Interviewer: What surface does this minibinder cover?

Designer: A mostly helical patch on the tail assembly chaperone from Nitunavirus, where nonpolar side chains lie beside glutamates and a loop bearing tryptophan and arginine. All structures and mutation effects here are computed predictions, not measurements.

Interviewer: The target is: MPNLNGLNWVRQTPKFTHAQVEALKQLHTMSISTQLETLEDHGEWRFDFKPLNSKSPSDILYALATGEYELDTDEYEKYLMDRVDYWHSRDSTVYYEMMKVLDEYRQFQMQAEETS

The 86-residue starting binder is: VSERDIRRFTRVAKIAVKSDVHRIAREYPDPAEALANARGALEVIIQRARILFEDNLPPGEADRAARRSARSIRRRFREVVRELSQ

The two are predicted to dock like this:
């Protein structure tokens, strides 16, 4: 992380869940004018951008302006992603079944986040 | 990038400033440390504003927009810090 002159702290690269990254990607496909107009409604999003309501406006702006962010994945999600990657080149039927398991896990994570 | 877009960005950046200052004040019990980190977060926002304008406006115009936006964002920062110090 870059260290700002005279500060002991630097801005950490923001972390986004898979759903939040998908929302960022969709937002990034829009014109700059539309992105800015959309960002004015932070915290009020209901549909495609709803996952971003939990992220600070600063984190979202940083990610959009720089393209820099990290995935916020736990150890089990990382394991599932590794299994998906492993089977991608070895057996397409297993690959697609593993993709389903990963998607289901991500869906449960989203539900747990909404109730906390 | 229009004059309206510059105003929108500045408004979004001010929201981000308030959010960052409140978060940092909670993360750092020592007020001096909190303020130092909040100033760092402010400068990152201002630097990103400059990059946005430089990418979307002619050089002279970008510099003027960046400086005007930065003045407004810094004013907001001082307001938020003052409010939290009361």

What does the first round, R23H/Y28K, do to the binder?

Designer: It ranks lower than the start, which remains the incumbent, our best so far. Binder Arg23 sat near the target's like-charged Arg11, while Tyr28, in a binder loop, lay against target Trp9. The mutant cannot be placed reliably. Losing the aromatic contact may outweigh any relief from repulsion, but neither mutation is isolated.

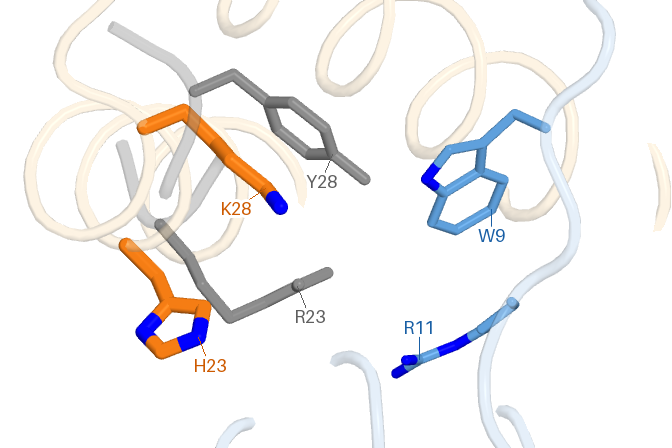
R23H/Y28K beside target Trp9 and Arg11, with old side chains gray, new ones orange and target residues blue. Each close-up shows one of several predicted models, with close polar atoms joined by dashes; the text follows the consensus of the predictions, so the two can differ.

Interviewer: What about F9I, in the first helix?

Designer: It ranks about level, so Phe9 stays. The ring touched target Leu36 and Leu61, whereas isoleucine reaches only Leu36. The binder shifts, gaining hydrogen bonds to target Ser56 and Ser58 but losing a salt bridge to Glu37, changes that may offset each other.

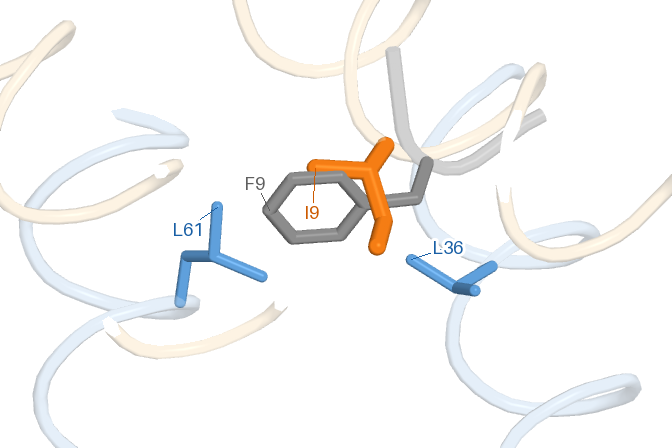
F9I with target Leu36 and Leu61.

Interviewer: And V12N?

Designer: That scores below the incumbent. Binder Val12 rested against target Leu39 and Glu40, and with asparagine no dependable binding arrangement emerges. A polar amide probably pays a price for shedding water beside leucine.

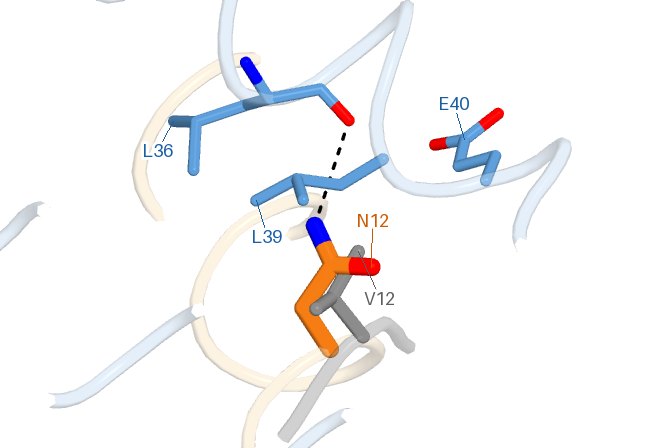
V12N near target Leu36, Leu39 and Glu40.

Interviewer: How does V12F/L52I fare?

Designer: The modelled interaction gets far stronger, making this the incumbent. Binder Phe12 keeps target Leu39 and trades Glu40 for His42, Pro57, Ile60 and Leu61. The binder repositions, and residue 52, in its second helix, moves from target Ile32 to Ala65. The ring plausibly fills a nonpolar hollow that valine could not, though this round alone cannot divide the credit.

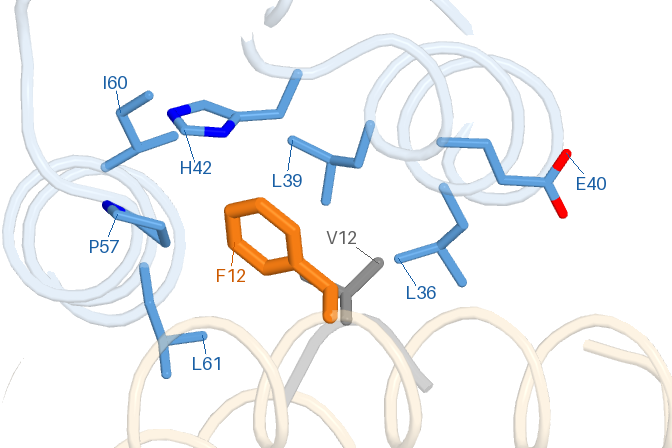
V12F among target Leu39, His42, Pro57, Ile60 and Leu61.

Interviewer: What happens with F12E?

Designer: It ranks far lower. The ring's contacts around target Leu39, Pro57 and Leu61 give way to an uncertain placement. Burying a carboxylate among those residues, near the target's acidic Glu40, is probably costly.

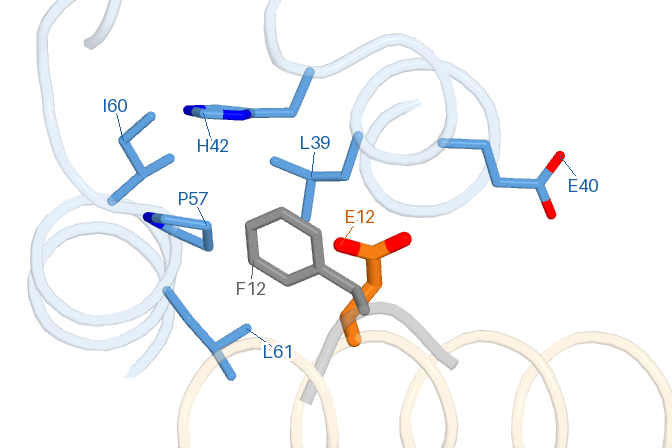
F12E with target Leu39, Glu40, Pro57 and Leu61.

Interviewer: And D5V/R8H, early in the first helix?

Designer: The pair scores far below the incumbent. Binder Asp5 hydrogen-bonded to target Ser33, and binder Arg8 formed a salt bridge with target Glu40. Valine's side chain cannot hydrogen-bond, and histidine is shorter than arginine and mostly neutral. Either could explain why the binder finds no convincing position.

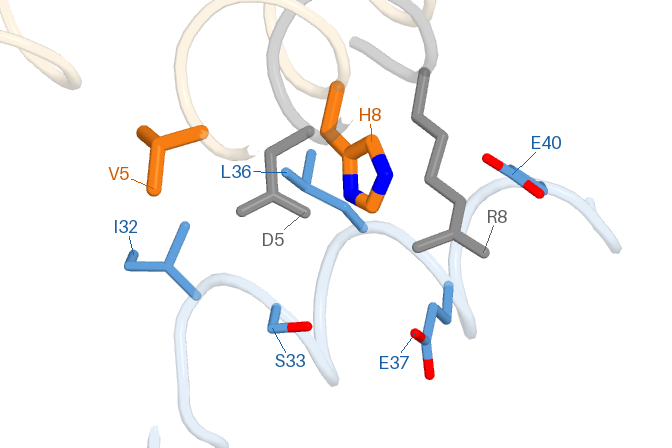
D5V/R8H facing target Ser33, Leu36, Glu37 and Glu40.

Interviewer: What does R48S do in the second helix?

Designer: It ranks higher and is carried forward. Binder Arg48 stretched across target Leu61, Tyr62 and Ala65. Serine touches only Leu61, while binder Val44 now meets target Tyr62. A small side chain may let this helix settle more comfortably.

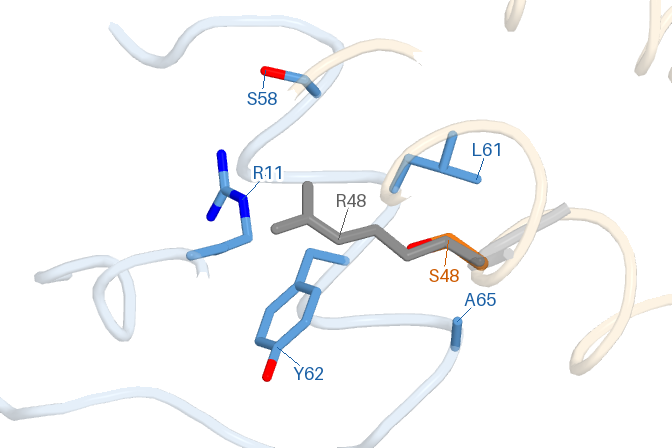
R48S beside target Leu61, Tyr62 and Ala65.

Interviewer: How about R8L?

Designer: The ranking hardly moves, and Arg8 is retained. Leucine still lies against target Glu37 and Glu40 but cannot form the salt bridge to Glu40. Binder Arg4 picks one up with target Glu37, perhaps compensating.

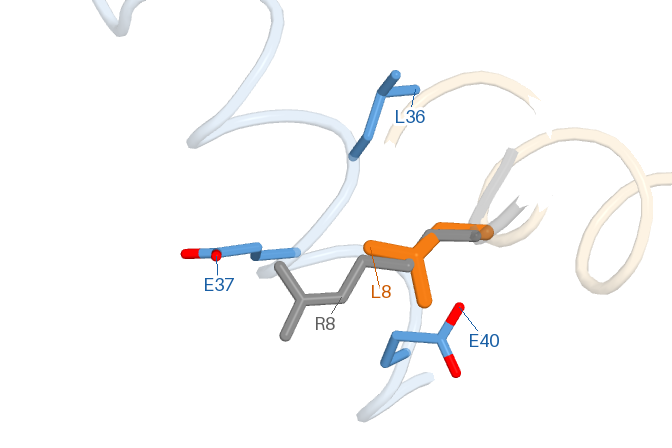
R8L with target Leu36, Glu37 and Glu40.

Interviewer: And I45M?

Designer: It scores about the same and is not kept. In the binder's second helix, Ile45 touched target Ser58 and Leu61, while methionine retains only Leu61. Binder Ser19 and Ser48 also lose contacts, apparently at little cost.

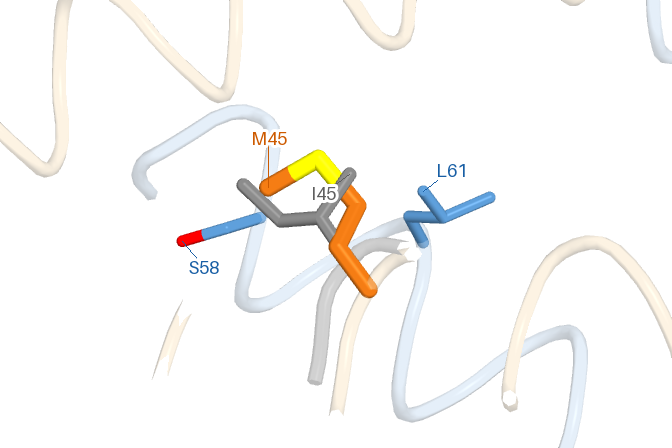
I45M near target Ser58 and Leu61.

Interviewer: What follows from A16H?

Designer: The modelled interaction gets far weaker. Ala16, on the binder's first helix, sat against target Pro57 and Ser58. Histidine keeps only Pro57, while binder Phe12 loses target His42 and binder Ile45 loses target Leu61. This suggests a tight spot where a ring disturbs the neighboring packing.

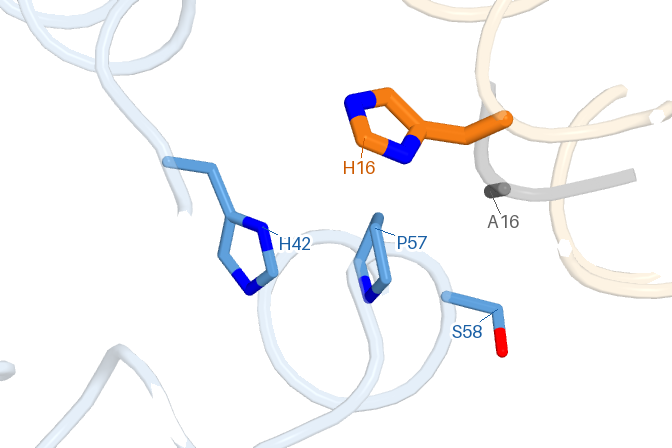
A16H with target His42, Pro57 and Ser58.

Interviewer: Where does D5Y/D55M land?

Designer: Below the incumbent. Binder Tyr5 leans on target Ile32 and Leu36 but lacks aspartate's hydrogen bond to Ser33. Binder residue 55 only grazes the target before and after. The missing bond is a plausible cause, although the mutations are not separated.

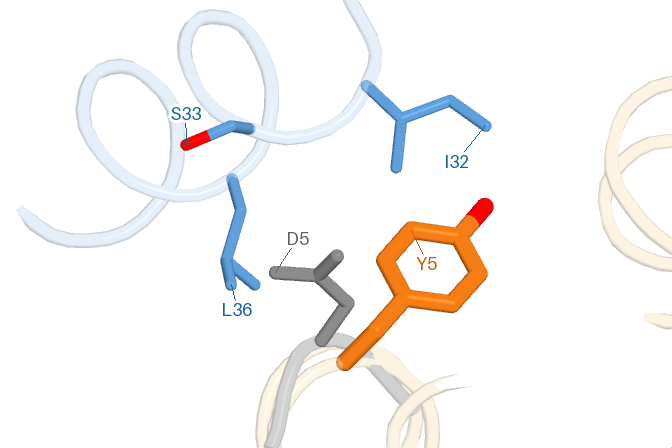
D5Y beside target Ile32, Ser33 and Leu36.

Interviewer: And D20N/S48W?

Designer: That pair ranks lower. Binder Asn20 preserves the hydrogen bond to target Ser58. Binder Trp48 spreads beyond target Leu61 to Ser58, Tyr62 and Ala65, but binder Val44 loses target Arg11 and Tyr62, and binder Asn37 loses a hydrogen bond to target Trp9. Bulk may displace the second helix, though removing the charge at binder position 20 could also matter.

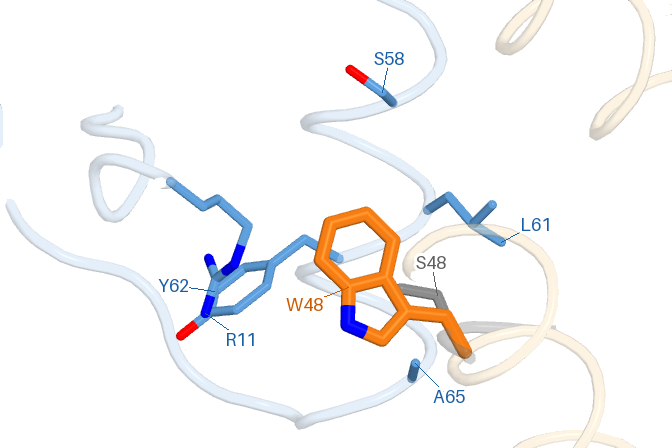
S48W among target Ser58, Leu61, Tyr62 and Ala65.

Interviewer: What does F12V do, with binder Ile52 in place?

Designer: The predicted interaction gets weaker. Valine touches target Leu39, Glu40 and Leu61 but misses His42 and Pro57, which the ring reached. This isolates a contribution from binder Phe12, which stays.

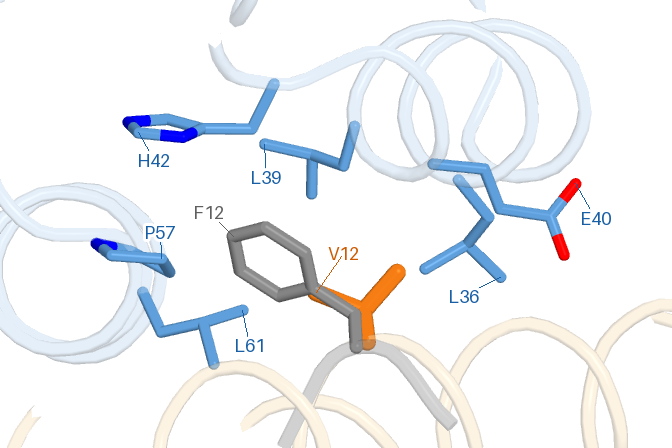
F12V with target Leu39, Glu40, His42, Pro57 and Leu61.

Interviewer: How does A49V compare?

Designer: It is essentially tied, leaving the incumbent unchanged. Ala49, in the binder's second helix, had no consistent target contact, and valine merely brushes target Leu61. The position seems peripheral.

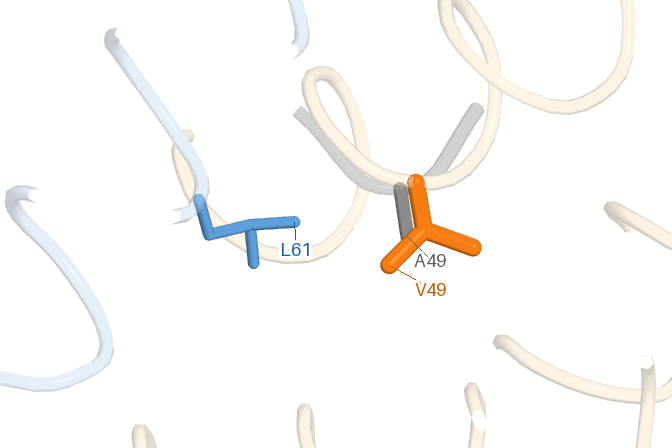
A49V near target Leu61.

Interviewer: What about F9V?

Designer: It scores above the incumbent and replaces it. Valine keeps target Leu36 and gives up Leu61, while binder Phe12 gains target Trp45 and Ile60. A smaller neighbor may let that ring sit deeper. Isoleucine made no clear difference here earlier, but that binder lacked Phe12.

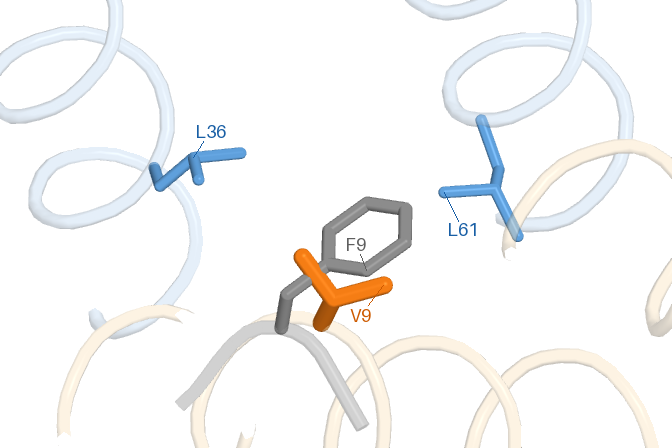
F9V with target Leu36 and Leu61.

Interviewer: And N37R?

Designer: There is no appreciable change in rank, so Asn37 remains in the binder's second helix. Asparagine lay against target Trp9, whereas arginine finds no lasting partner. That contact appears dispensable.

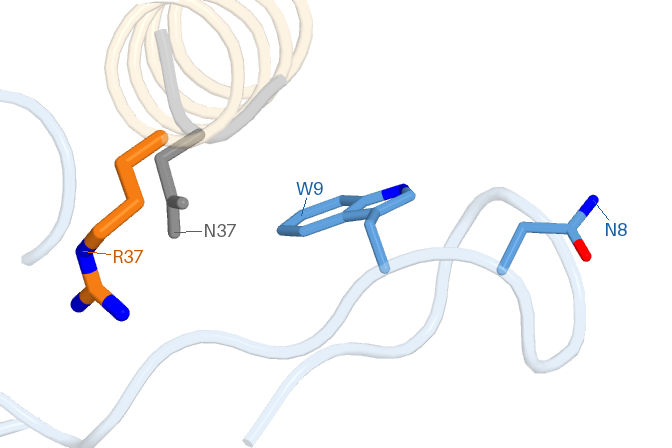
N37R beside target Asn8 and Trp9.

Interviewer: What does F12V do now that the binder carries Val9?

Designer: It ranks lower, and Phe12 is kept. Valine retains target Leu39 and Leu61 but loses His42, Trp45, Pro57 and Ile60. It again seems too small for the hollow.

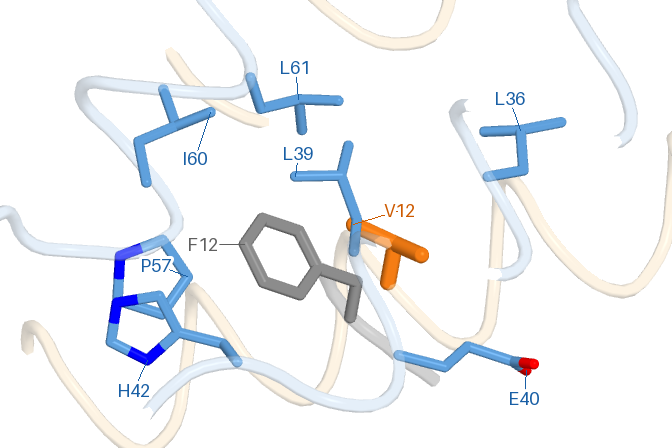
F12V among target Leu39, His42, Pro57, Ile60 and Leu61.

Interviewer: Which design ranks highest overall?

Designer: The one carrying F9V/V12F/R48S/L52I, which scores far above the start and has a confidently predicted interface. Its sequence is: VSERDIRRVTRFAKIAVKSDVHRIAREYPDPAEALANARGALEVIIQSARIIFEDNLPPGEADRAARRSARSIRRRFREVVRELSQ

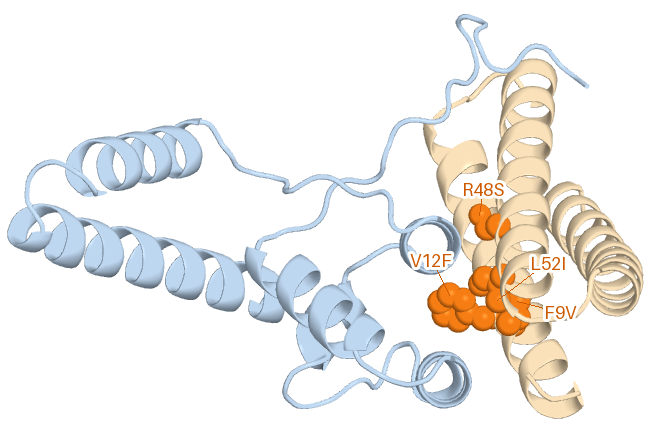
The whole final complex, with the target pale blue, the binder pale orange and side chains that differ from the start as orange spheres.

Interviewer: So what does this target want from a binder?

Designer: The predictions favor phenylalanine at binder position 12, reaching target Leu39, His42, Trp45, Pro57, Ile60 and Leu61. Elsewhere on that binder face they favor compact side chains: valine at 9 against target Leu36, alanine at 16 against Pro57 and Ser58, and serine at 48 against Leu61. The separate value of binder Ile52 is unknown.

The best design also keeps hydrogen bonds from binder Asp5 and Asp20 to target Ser33 and Ser58, though the evidence for those aspartates comes from paired mutations. Binder position 8 tolerates leucine, and positions 37, 45 and 49 allow some latitude. The predictions argue against a small, polar or acidic residue at binder position 12 and against bulk at 16. More tentatively, they discourage bulk at 48 and the loss of binder Asp5 or Tyr28.